The target is an ANTAR domain-containing protein from Candidatus Scatomorpha, or possibly one domain of it. The site is mostly helical, mixing aromatic and aliphatic side chains with charged ones beside a short loop.

Target sequence: MLVEEIRLVNRAKLILIKMRGMSEGEAHRFIVRSAMDRCVRKRAVAQEIIDYHEKYEEKRGSTRNAEGNSHRP

The starting design, a 93-residue minibinder: SKKEEDAIKGLSLLFMIAVSSSDSSSTIDPIVDLMRLFAPNASDKEIKRLKKEVKREIKRQKKLGKSFRKLRKFFGKLAKKIVKELAKLNAAN

All structures and binding changes here are computed predictions rather than measurements. Each variant is made from, and compared with, the working design, the best so far.

Initially, the binder's first helix lies along target Phe30 and Tyr52, and the next loop meets target Gly21, Met22 and Glu26. The second helix reaches target Arg20 and Tyr56, and the fourth approaches target Asp37.

I17L/R72N probably leaves the binder holding the target far less tightly, according to the prediction. Leu17 keeps isoleucine's contacts with target Leu16 and Phe30 and adds Arg20 and Met22. In the fourth helix, neutral Asn72 loses arginine's salt bridge to target Asp37 and its contact with Arg38. That loss could matter, but neither change is tested alone.

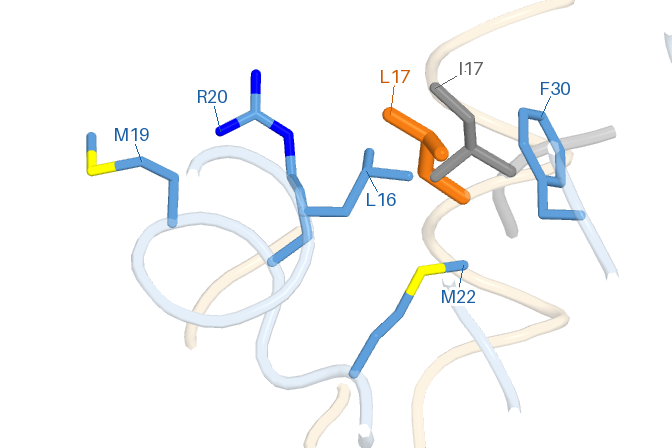
I17L near target Leu16, Arg20, Met22 and Phe30, with the old side chain gray, the new one orange and target residues blue. Dashes in these pictures mark polar contacts in a single prediction; some don't hold up in repeat predictions, and the text doesn't count them.

The predicted interface after L13M is about as stable as before, and the change is not kept. In the first helix, Leu13 rests against target Phe30, Ile49 and Tyr52. Methionine exchanges Phe30 for Glu48 and, being similarly hydrophobic, seems an adequate substitute.

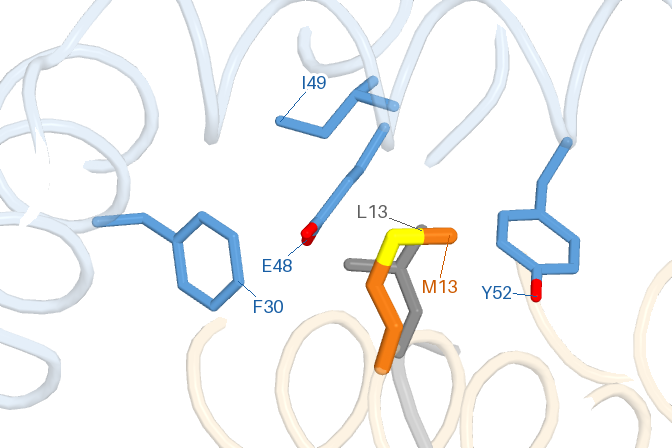
L13M among target Phe30, Glu48, Ile49 and Tyr52.

The L13R variant's predicted engagement with the target fades sharply. It cannot be placed reliably, so its contacts are unknown. A reasonable inference is that leucine's nonpolar surroundings accommodate a charged group poorly.

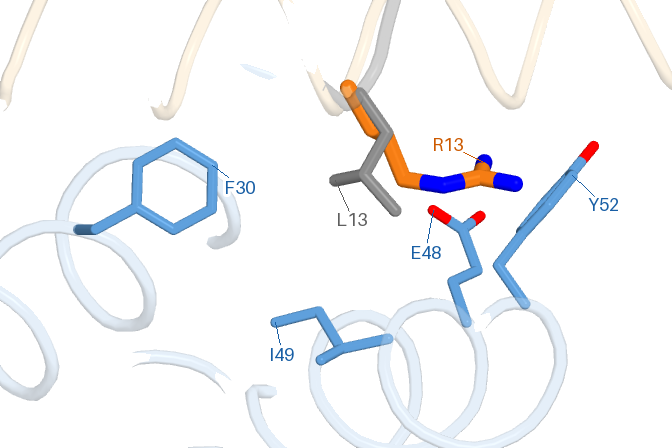
L13R laid onto the working design's pose, near target Phe30, Glu48, Ile49 and Tyr52.

Should the binder carry S26N, its affinity is expected to hold steady. Ser26, in the second helix, hydrogen-bonds to the backbone of target Met19, Arg20 and Gly21, whereas asparagine only grazes Met19 and Arg20. Those bonds appear dispensable, though serine stays for now.

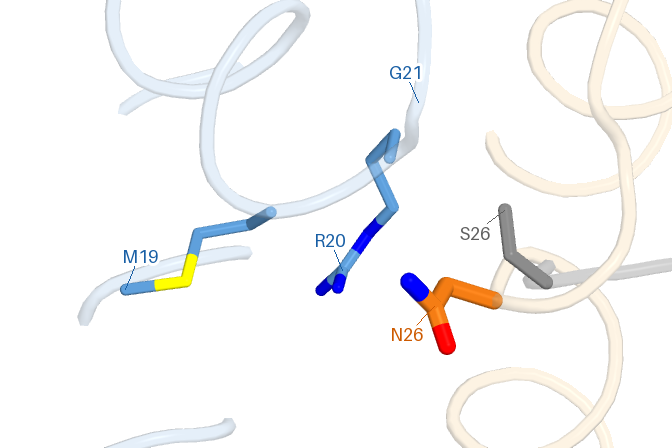
S26N beside target Met19, Arg20 and Gly21.

S20A probably leaves modelled binding just as tight, and is not adopted. Both serine and alanine touch target Phe30 from the first helix, suggesting that the hydroxyl adds little against this ring.

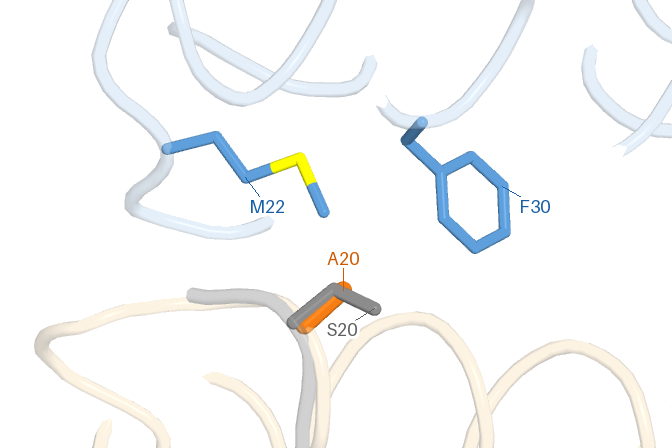
S20A near target Met22 and Phe30.

After S21H/F68Y, the computed interface is much less stable. Loop residue Ser21 bonds to the backbone of target Gly21 and touches Met22; histidine adds bonds to target Arg20, Met22 and Glu26. Tyr68, in the fourth helix, retains phenylalanine's contacts with target Phe30, Arg33, Ser34 and Asp37. These local contacts do not explain the decline, although binder Asp6 and Ser26 lose backbone bonds elsewhere.

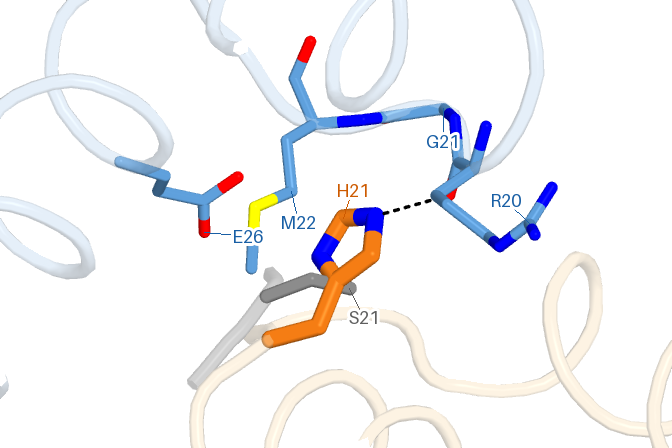
S21H beside target Arg20, Gly21, Met22 and Glu26.

The S22G/D23E variant's engagement is predicted to weaken. Loop residue Ser22 hydrogen-bonds to target Glu26 through both backbone and side chain, while its neighbor Asp23 brushes target Arg20 and Gly21. Neither replacement keeps a lasting contact. Glycine may loosen the loop, though the glutamate could also be responsible.

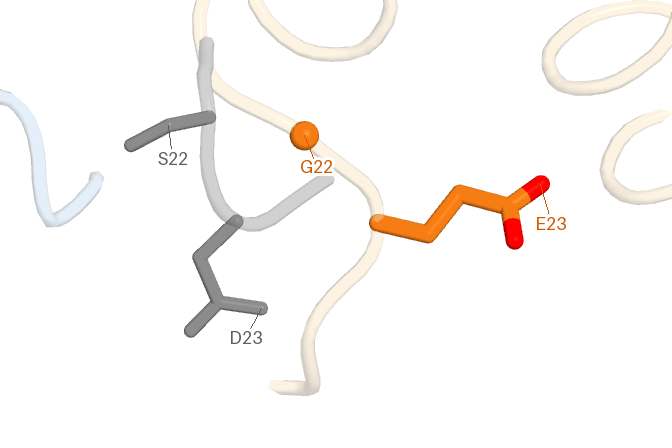
S22G/D23E with the old binder laid onto the new pose, and no target residue near enough to draw.

With L37I, predicted affinity holds steady, so leucine stays. Either side chain leans from the second helix onto target Tyr56, whose ring seems indifferent to where the hydrocarbon branches.

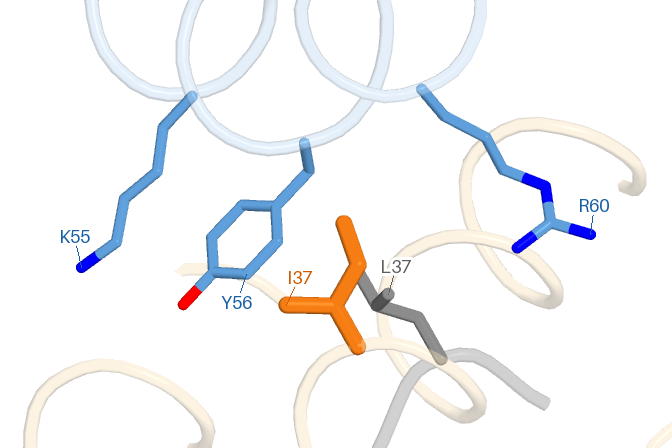
L37I near target Lys55, Tyr56 and Arg60.

R72L/F74H probably loosens binding in the model. Leu72 still touches target Arg38 but cannot form a salt bridge with Asp37. Position 74, in the same helix, has no sustained target contact before or after. Both variants lacking Arg72 thus fare poorly, which suggests that its charge helps, although each carries another change.

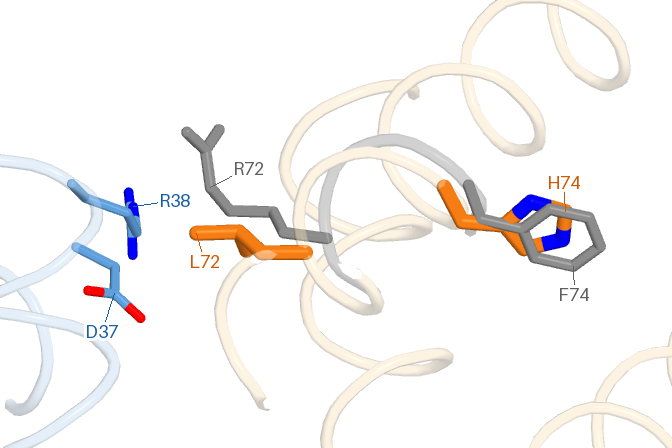
R72L/F74H, shown with target Asp37 and Arg38.

The interface after A7L/G10N is predicted to be far less stable, and no dependable arrangement emerges. In the first helix, Ala7 has no regular partner, while the backbone of Gly10 bonds to target Tyr52. Such a close approach may leave no room for asparagine, but the effect of Leu7 cannot be separated out.

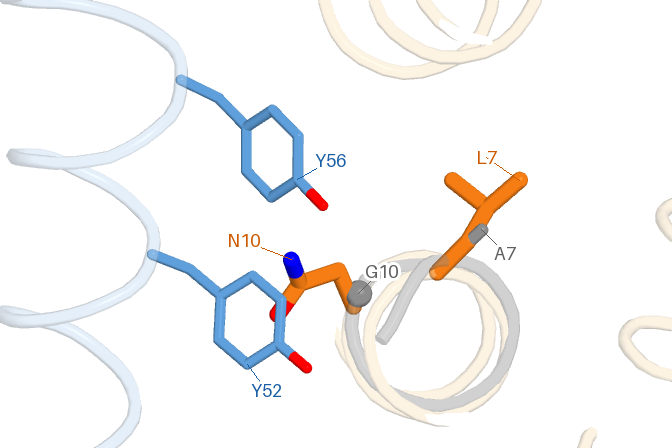
A7L/G10N laid onto the working design's pose, near target Tyr52 and Tyr56.

The S22A/R69E variant's modelled engagement remains steady, and it is set aside. Ala22 loses the hydroxyl but keeps the backbone bond to target Glu26, perhaps the more useful link. In the fourth helix, Glu69 replaces a salt bridge to target Asp37 with a nearby like charge. That would normally be unfavorable; new contacts from binder Leu14 and Leu34 to target Tyr52 may compensate.

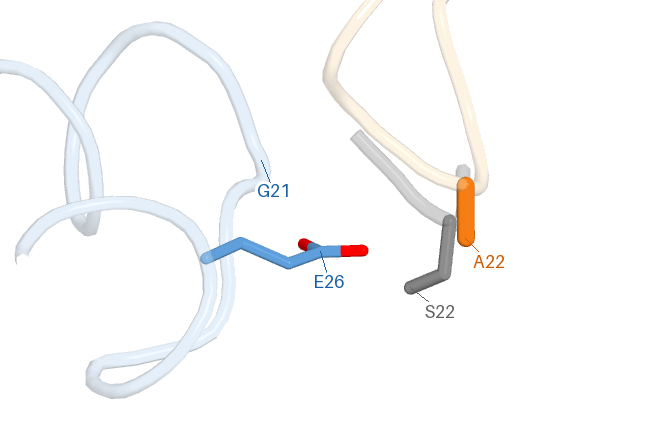
S22A beside target Gly21 and Glu26.

Should the binder carry I17M/S21E, its affinity is expected to fall steeply. Its placement becomes uncertain, so the fate of Ile17's contacts with target Leu16 and Phe30, and Ser21's with the target loop, is unknown. Every variant altering either position does badly, hinting at a close fit without showing which change is at fault.

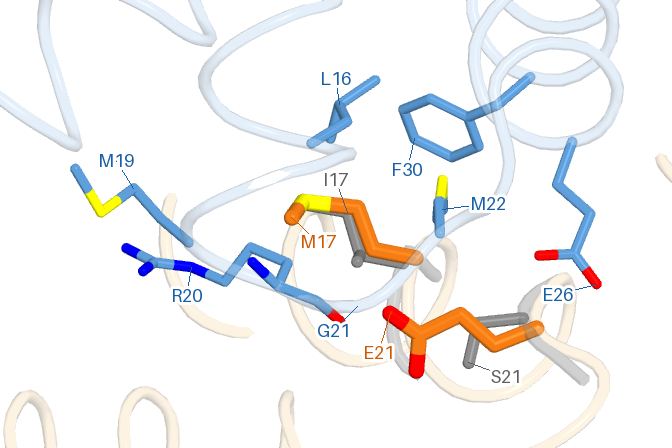
I17M/S21E near target Leu16, Gly21, Met22, Glu26 and Phe30.

S26Y probably leaves predicted binding as tight as before, and is not retained. Tyrosine gives up serine's backbone bonds and lies against target Arg20 and Gly21. The position evidently has room for a large side chain.

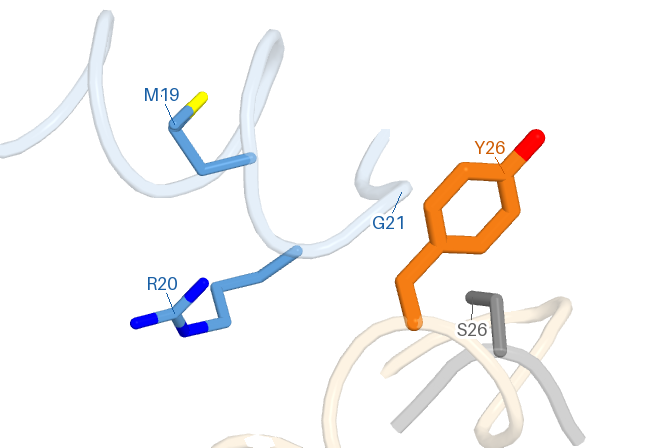
Target Met19, Arg20 and Gly21 around S26Y.

After L13M/R69K, the modelled interface is much less stable, and the binding geometry is unresolved. Both changes are conservative: methionine alone is tolerated in Leu13's hydrophobic patch, and lysine keeps the charge that Arg69 offers target Asp37. Even Glu69 is tolerated in another pairing, so the known contacts leave this result unexplained.

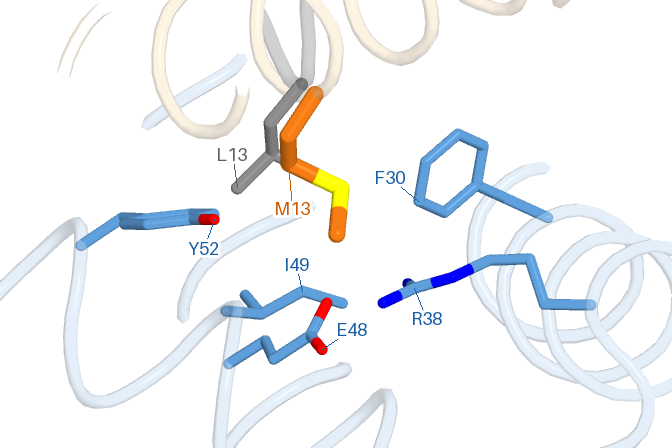
L13M from the paired variant, near target Phe30, Glu48, Ile49 and Tyr52.

The D33Y variant's predicted engagement stays level, so aspartate remains. In the second helix, Asp33 forms a salt bridge with target Arg60, whereas tyrosine only skims target Tyr56 and Lys59. The bridge appears to contribute little, perhaps because water competes for both charges.

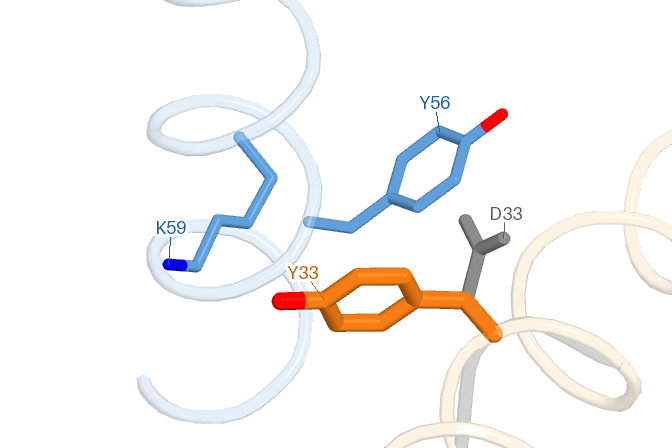
D33Y near target Tyr56 and Lys59, with the old binder laid onto the new pose.

With P30A, affinity is predicted to rise greatly, and this becomes the working design. Pro30 only grazes target Glu57, and alanine's contacts with target Arg20, Tyr52 and Glu57 are just as light. Elsewhere, binder Asp6 settles against target Lys55, Leu14 meets target Tyr52, and Arg69 adds a backbone bond to target Asp37, while some earlier hydrogen bonds disappear. Proline lacks the amide hydrogen that helices use, so alanine may let the second helix form and seat itself better.

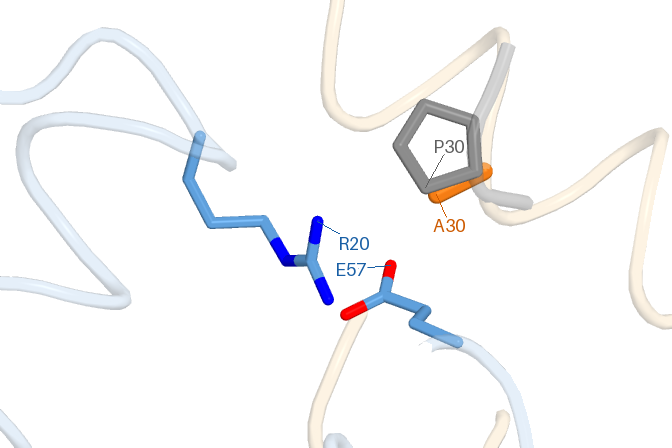
P30A near target Arg20 and Glu57.

D6E/S26K probably tightens binding further in the model, and both changes are carried forward. Glu6, in the first helix, preserves aspartate's salt bridge to target Lys55. Ser26 bonds to the backbone of target Arg20, while the longer lysine reaches the backbone of target Lys18 and lies along Met19 and Arg20. Binder Thr27 now takes up the Arg20 bond. Lysine's reach may help, though the gain belongs to the pair.

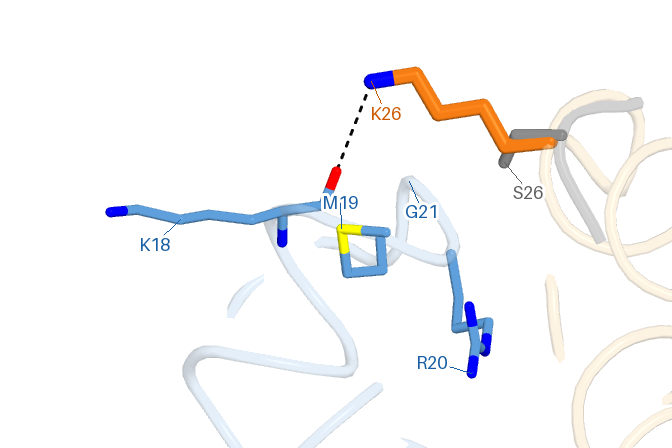
S26K beside target Lys18, Met19, Arg20 and Gly21.

The computed interface after L14Q/F68K is about as stable as the working design's, and the pair is not kept. In the first helix, Gln14 still touches target Tyr52 and turns leucine's contact with target Arg20 into a hydrogen bond. Lys68 loses phenylalanine's contacts with target Phe30, Arg33 and Ser34, retaining Asp37. Polar interactions may offset the lost packing.

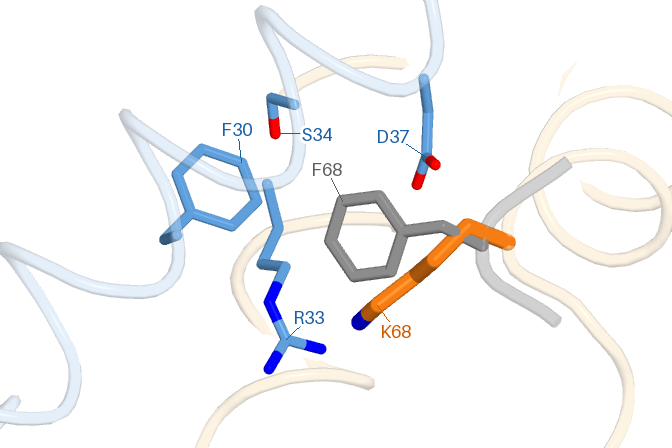
F68K near target Phe30, Arg33, Ser34 and Asp37.

The best design overall carries D6E/S26K/P30A. It is predicted to bind far better than the start, with a confidently modelled interface.

Final sequence: SKKEEEAIKGLSLLFMIAVSSSDSSKTIDAIVDLMRLFAPNASDKEIKRLKKEVKREIKRQKKLGKSFRKLRKFFGKLAKKIVKELAKLNAAN

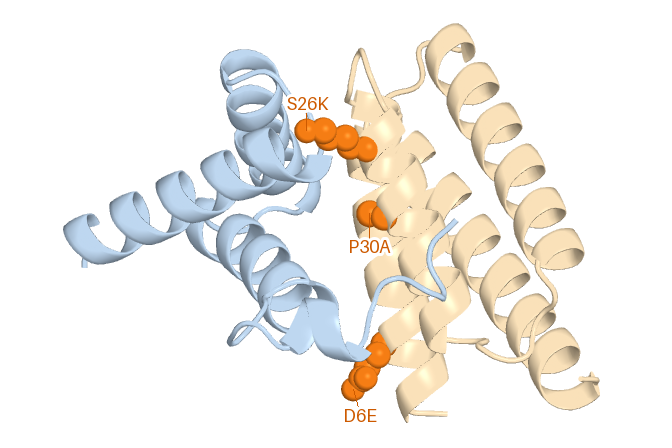
The final complex, with the target pale blue, the binder pale orange and the changed side chains as orange spheres.

For this target, the predictions favor a hydrophobic first helix, with binder Leu13, Leu14, Met16 and Ile17 covering the surface around target Leu16, Phe30, Ile49 and Tyr52. Binder Leu34 and an aliphatic residue at 37 meet target Tyr56. The clearest gain comes from alanine instead of proline at binder position 30, followed by Glu6 and Lys26 together, facing target Lys55 and the backbone around Lys18 respectively.

They also favor keeping binder Arg72 opposite target Asp37, and the backbone bond from position 22 to target Glu26. Binder positions 20, 26 and 33 accept alternatives, while 68 and 69 do so only in some pairings. Arginine at 13 is best avoided. On the weaker evidence of paired changes, so are enlarging Gly10 or Ser21, replacing Ile17 and putting glycine at 22.